# Side-chain swaps in a minibinder against a DUF1508 protein

The binder covers a stretch of β-strands and adjoining loops on a DUF1508 domain-containing protein from Flavobacteriaceae. Aromatic and aliphatic side chains line the strands, with charged ones scattered around them.

Target sequence: MTLIKLYKDKFEKYSFFVKVNHQIIFFSRPYASKYKCIEKINFYRAHCRLDKNYKRLKADCGSYYFVYCNHLNGEEIGMSESYLDANTMEHSITQMRMIKINMDTQVYAI

Starting binder, 65 residues: MMSKKELLRALMRMVEEAMEVAKEREDSEAAQDAYSNLLRILIILQHWLEEEEEEEEEEEEEEEQ

Folding the sequences together gives this model.
């Protein structure tokens, strides 16, 4: 089961994360308003299948990760967890691209 | 001895304290980056705490045999 969760921290910043079963695979940037964060959630949901928005990277430590961007303006929306190999990262990108098929959206505050 | 949950909560408090310092300097790009990294850590810690609470619920249900 894949979930998109909205998170509000103690300092009035809003972010979202994507959880597959018991694992968080993606974290958004923090946003100053709830409306901006929801706008980014909606952008992700609307364009999640577009591979161009996933930027594949390798960290200095050798781990793999991806950044989710709006490819038209270069805006970074968030980043993934770290992976030991590229195939595991690509599996998670596939899960991100398939969000509309197996997902309920929940608004969640901590 | 500190339980796993108590340790996770203590770590979350430490992360929140660092986030407060970073927020006070939010006109700095470095402080904004630090805030974002700390926020990811906080979300992970909250997630682990929630999983620990779920495991306790499952254990309590199994003990009712």
């Amino acid at each position: 089961m894949t979930l998109i969760k909205l998170y509000k921290d103690k300092f009035e910043k809003y972010s979202f994360f994507v959880k597959v079963n018991h694992q968080i695979i993606f974290f958004s940037r923090p946003y100053a308003s709830k409306y901006k964060c929801i706008e980014k959630i909606n952008f992700y949901r609307a364009h999640c299948r577009l591979d161009k928005n996933y930027k594949r990277l390798k960290a200095d430590c050798g781990s793999y990760y991806f950044v989710y961007c709006n490819h038209l303006n270069g805006e970074e929306i968030g980043m993934s967890e770290s992976y030991l190999d590229a195939n595991t990262m690509e599996h998670s990108i596939t899960q991100m691209r398939m969000i509309k098929i197996n997902m309920d959206t929940q608004v969640y505050a901590i | 001895m500190m339980s796993k949950k108590e340790l996770l909560r203590a770590l979350m408090r430490m992360v929140e304290e660092a986030m407060e310092v970073a927020k006070e300097r939010e006109d700095s790009e470095a402080a904004q980056d630090a805030y974002s990294n700390l926020l990811r850590i906080l979300i992970i810690l909250q997630h682990w705490l929630e999983e620990e609470e779920e495991e306790e619920e499952e254990e309590e249900e199994e003990e009712e045999q």

Every structure and every effect on binding here is a computed estimate, and none has been measured.

At the start, the binder's second helix lies across the strands, while its first helix meets the target loop bearing K10 and F11. Each step applies a pair of swaps to the incumbent, the best design so far, and is judged against it.

## Step 1: Y35M and E54Y

Within the binder, Y35M and E54Y are predicted to decrease affinity for the target. Y35, on the second helix, hydrogen-bonds to target D9 and rests against F11, K13 and P30. Methionine, with neither ring nor hydroxyl, keeps only F11. Position 54 loses just a faint touch on target H22, so Y35M is the likelier cause.

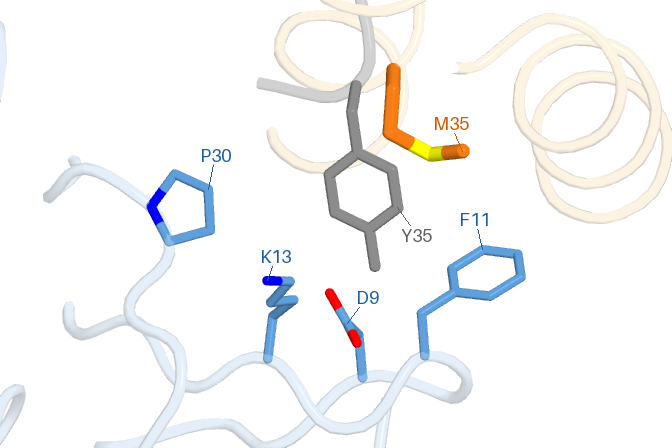
Y35M beside target D9, F11, K13 and P30, with the old side chain gray, the new one orange and target residues blue. In every panel, a dashed line is a polar contact in that particular model; the text goes by what most predictions agree on, which may be fewer bonds.

## Step 2: I43W and E51Q

With I43W and E51Q, the design is expected to bind far more poorly than the incumbent. I43 sits mid-helix against target Y7, F17 and F27, whereas E51 only grazes target H22. The variant has no reliable pose, so its contacts are unknown, but tryptophan may be too bulky for this aromatic cluster.

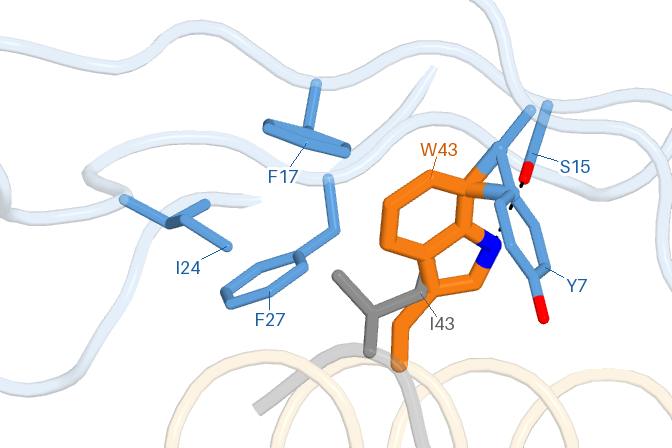
I43W among target Y7, F17 and F27.

## Step 3: E20A and I43V

The predicted consequence of E20A and I43V is weakened binding. Alanine still touches target F11 from the first helix, and valine still reaches target Y7, F17 and F27. Smaller side chains may fit less snugly, but the unchanged partners leave the loss unexplained.

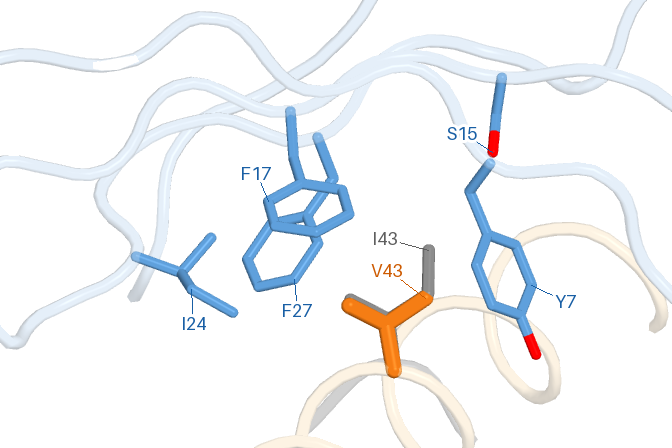
I43V with target Y7, F17 and F27.

## Step 4: D33E and I44T

D33E and I44T are predicted to increase the binder's affinity. Both lie on the second helix. Position 33 has no stable target contact before or after, and threonine only brushes target F27, where isoleucine packed. The contacts do not explain the gain, though glutamate generally suits a helix better than aspartate. Both swaps enter the incumbent.

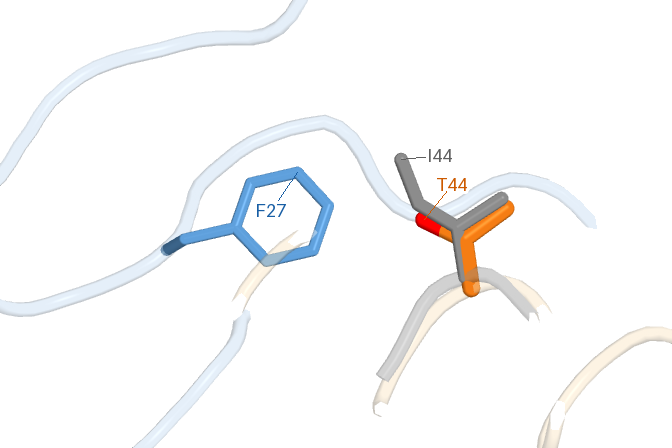
I44T next to target F27.

## Step 5: M19Y and H47W

M19Y and H47W likely give a much poorer binder, according to the prediction. M19 leans on target F11 from the first helix. H47, on the second, lies against target K19, H22 and I24 and hydrogen-bonds to the H22 backbone. The variant cannot be placed with confidence, and either larger side chain could be crowding its site.

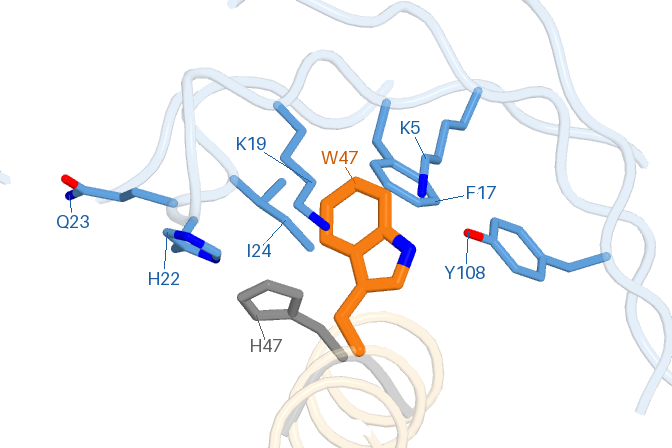
H47W near target K19, H22 and I24, with the variant laid onto the earlier design's pose.

## Step 6: Y35F and L42R

The computed consequence of Y35F and L42R is greatly weakened binding. Phenylalanine lacks the hydroxyl that can bond to target D9, and arginine brings a charge to a position that skims target Y7. Either could be costly, and no dependable pose emerges to tell them apart.

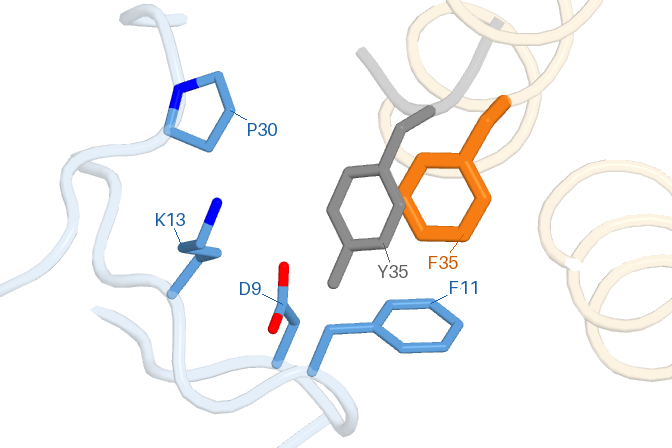
Y35F with target D9, F11, K13 and P30.

## Step 7: S36F and E51L

Together, S36F and E51L are predicted to increase affinity greatly. Serine 36, on the second helix, hardly reaches target P30, but phenylalanine spreads over target S28, R29, P30 and M79. L51 gives up glutamate's hydrogen bond to target H22 while staying against that residue. Binder E33 also gains a salt bridge to target R29.

Burying a broad ring on this little-used patch plausibly drives the gain, although the swaps are not tested separately. Both are carried forward.

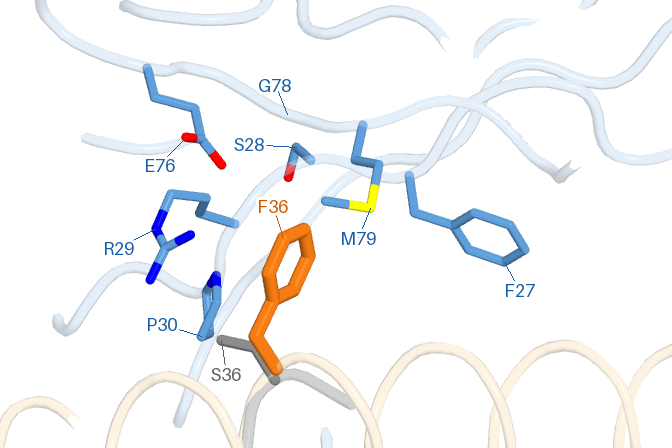
S36F over target S28, R29, P30 and M79.

## Step 8: L42F and H47N

With L42F and H47N, the design is predicted to be about on par with the incumbent. Position 42 trades target I110 for Y7. N47 no longer packs against target H22, but keeps the hydrogen bond to its backbone, still touches I24 and adds a hydrogen bond to K19. An amide appears able to take over histidine's polar role. Neither swap is kept.

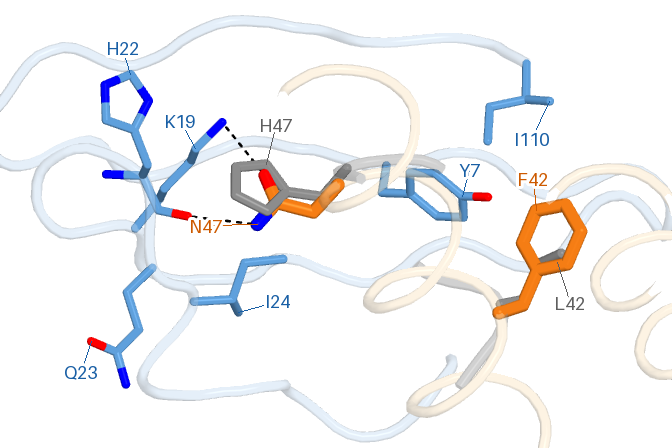
H47N and L42F with target Y7, K19, H22, I24 and I110.

## Step 9: Y35N and F36Q

The modelled consequence of Y35N and F36Q is sharply weakened binding. These neighboring rings cover the target from D9 and F11 across P30 to M79. Polar amides presumably cannot replace that much nonpolar surface, though the pose is too uncertain to show their contacts.

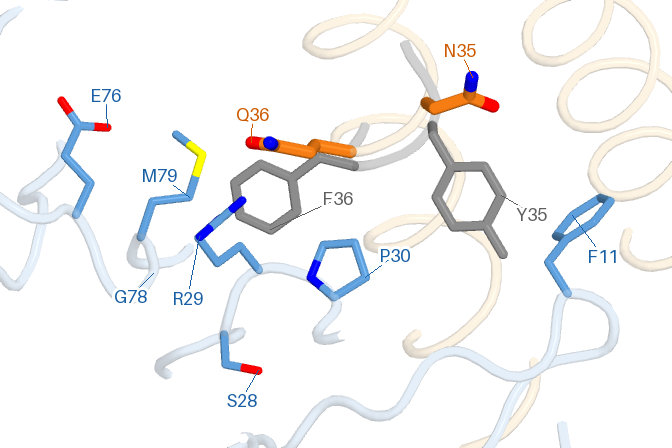
F36Q and Y35N near target F11, R29, P30 and M79.

## Step 10: E26M and L39G

Within the binder, E26M and L39G are predicted to lower affinity. E26, in the loop between the helices, forms a salt bridge with target K13, and L39 lies on target Y7 and P30. Neither replacement holds a lasting contact. Glycine may also loosen the second helix, so lost charge pairing, packing and rigidity could all contribute.

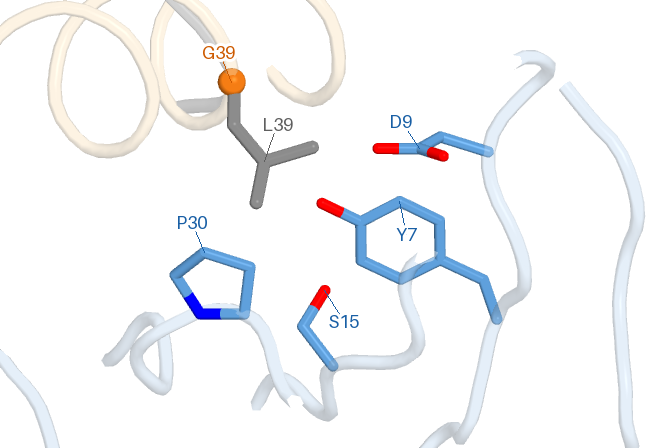
L39G near target Y7 and P30.

## Step 11: E20K and Q46E

E20K and Q46E give a binder expected to roughly match the incumbent. K20 touches target F11 as glutamate did, suggesting that the aliphatic stem matters more here than the charge. Position 46, on the second helix, goes from grazing target I110 to packing and hydrogen-bonding with Y7. The new bond brings no net benefit in this pairing, and the incumbent stays.

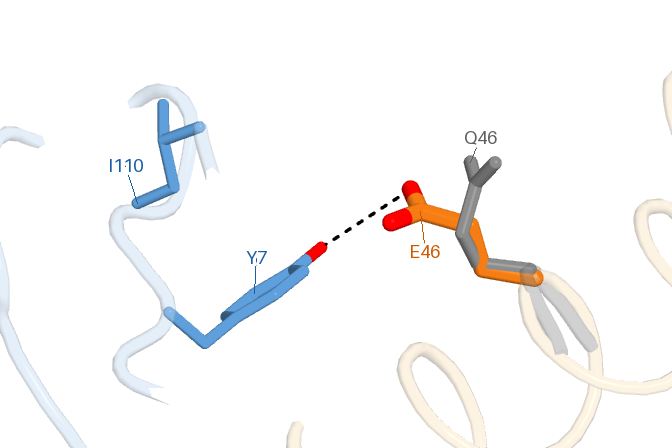
Q46E with target Y7 and I110.

## Step 12: R40Y and I43W

The predicted consequence of R40Y and I43W is much weaker binding. Both R40 and I43 rest on target F27, and with rings in their place no credible pose is found. Tryptophan at 43 has now fared badly with different partner swaps, which supports crowding there and leaves the effect of R40Y unknown.

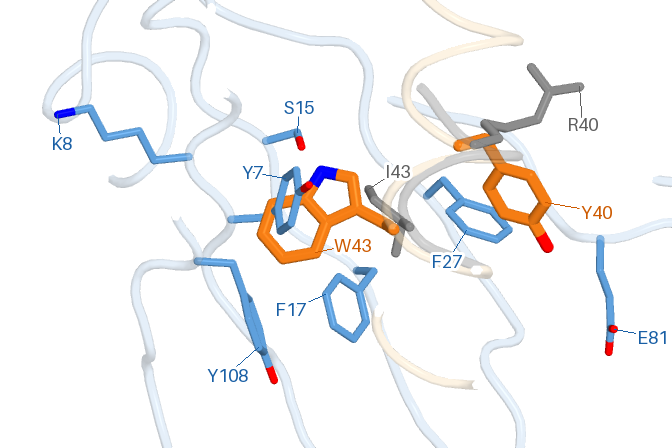
I43W and R40Y near target Y7, F17 and F27, with the variant laid onto the earlier design's pose.

## Step 13: E16Q and M19F

E16Q and M19F are predicted to decrease affinity steeply. On the first helix, neutral Q16 still touches target K10 but loses the salt bridge, which binder E20 picks up. F19 adds target D9 to its contact with F11, while binder K23 comes close to the like-charged target K13. That repulsion may contribute, but the contacts only partly explain so large a drop.

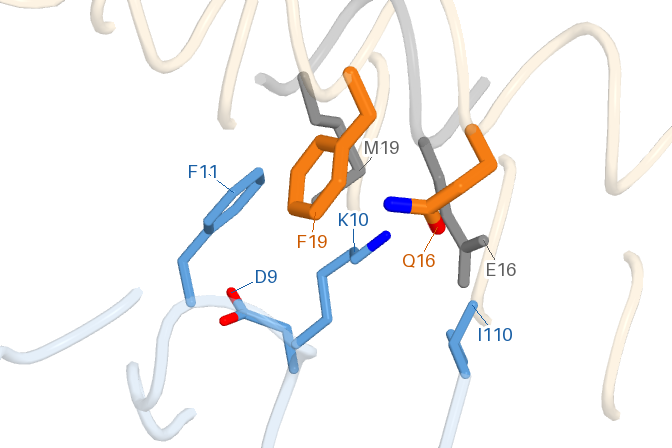
M19F and E16Q beside target D9, K10 and F11.

## Step 14: I43K and L51V

With I43K and L51V, the design is computed to bind far more poorly than the incumbent. Lysine keeps isoleucine's aromatic partners and also reaches target I24, but a charge in these nonpolar surroundings probably pays heavily for shedding water. The shorter V51 lets go of target H22, and binder H47 loses its hold on H22 and I24.

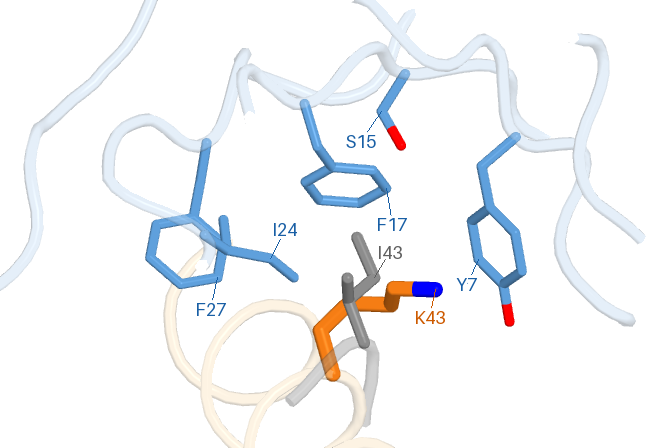
I43K among target Y7, F17, I24 and F27.

## Step 15: K23V and F36A

The expected consequence of K23V and F36A is weakened binding. Lysine 23, on the first helix, lies against target F11, whereas valine only skims F11 and K13. A36 retains target P30 but leaves S28, R29 and M79. Lost packing at both sites is a plausible cause.

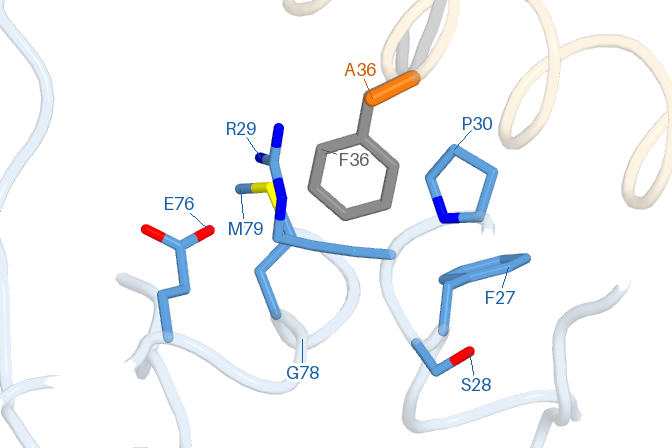
F36A by target S28, R29, P30 and M79.

## Step 16: E16R and H47A

Within the binder, E16R and H47A are predicted to cut affinity sharply. R16 hydrogen-bonds to the backbone of target I110, but replaces the salt bridge to K10 with a like charge. A47 loses the bond to the target H22 backbone and scarcely meets I24. Binder L39 and L51 also slip off target Y7 and H22, respectively. Compared with step 8, this suggests that position 47 needs a hydrogen-bonding group, though R16 may share the blame.

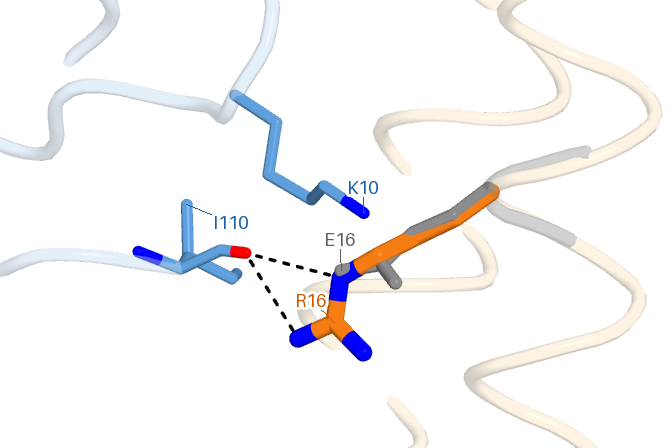
E16R with target K10 and I110.

## Step 17: E16D and F36L

E16D and F36L yield a design predicted to fall far below the incumbent. D16 keeps the salt bridge to target K10 and adds a hydrogen bond involving the backbone. L36, like alanine, holds only target P30, so hydrophobicity alone seems not to replace the ring. Binder E26 and E33 lose their salt bridges, and M19 leaves target F11. The drop exceeds that in step 15, so the shorter acid may also matter.

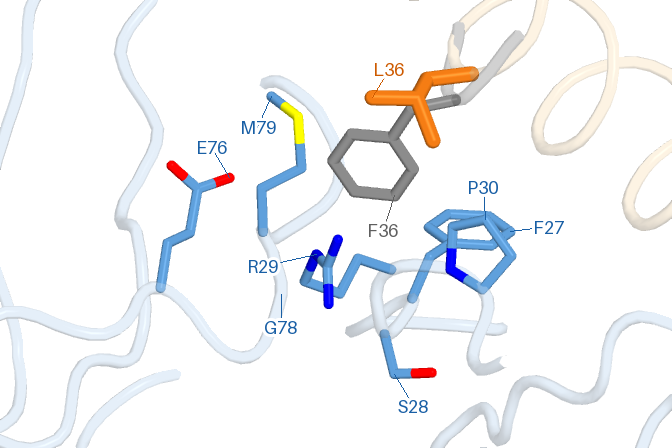
F36L near target S28, R29, P30 and M79.

## Step 18: M19R and E20F

The computed consequence of M19R and E20F is greatly weakened binding. Both new side chains touch target F11, and R19 gains a salt bridge to target D9. However, binder E26 and Y35 lose target K13, and L39 loses Y7. The bulkier pair may shift the binder enough to outweigh the new bridge.

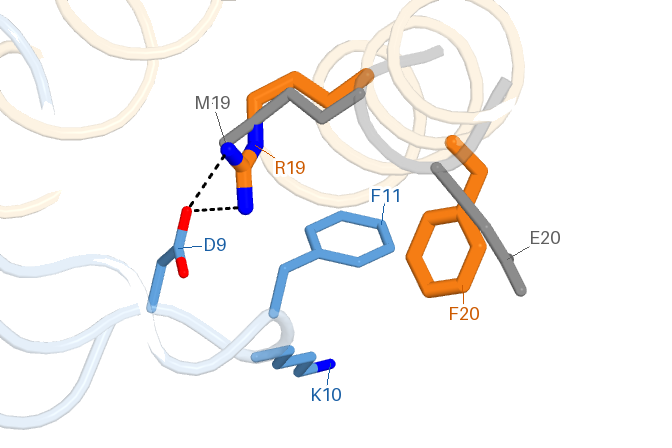
M19R and E20F beside target D9, K10 and F11.

## The final design

The best design comes from step 7 and carries D33E, S36F, I44T and E51L. It is predicted to bind far better than the start, with a confidently modelled interface.

Final binder: MMSKKELLRALMRMVEEAMEVAKEREDSEAAQEAYFNLLRILITLQHWLELEEEEEEEEEEEEEQ

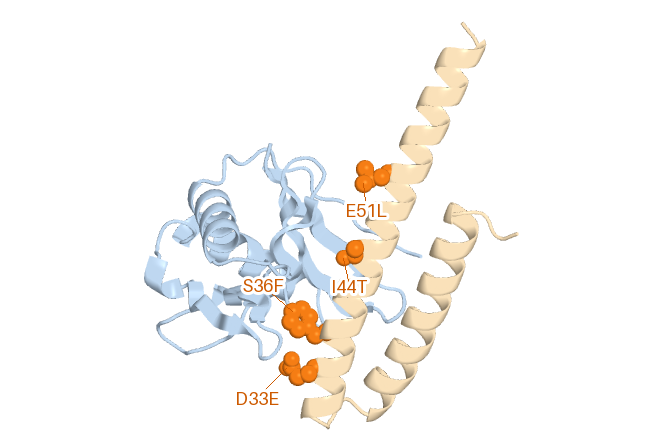
The final complex, with the target pale blue, the binder pale orange and side chains that differ from the start as orange spheres.

## What this target wants

Because the swaps come in pairs, these preferences are inferences. The predictions favor a largely nonpolar core on the binder's second helix. Y35 offers a ring to target F11 and P30 and a hydroxyl to D9, while F36 covers S28 through P30 and M79. L39 bridges target Y7 and P30, and I43 fits against Y7, F17 and F27. Toward target H22, position 47 appears to need a compact hydrogen-bonding side chain, histidine or asparagine, with L51 packing nearby.

Around this core, the models favor binder glutamates at 16, 26 and 33, facing target K10, K13 and R29, and a flexible methionine at 19 against F11. Lysine at 20, phenylalanine at 42 and glutamate at 46 appear tolerated in the pairs tried.

The predictions argue against losing the ring at 35 or 36, stripping the side chain from 39, and putting a bulky, charged or smaller residue at 43. Every variant that replaces E16 or M19 also ranks far lower. An added hydrogen bond or salt bridge is not enough to improve predicted binding when existing contacts are lost alongside it.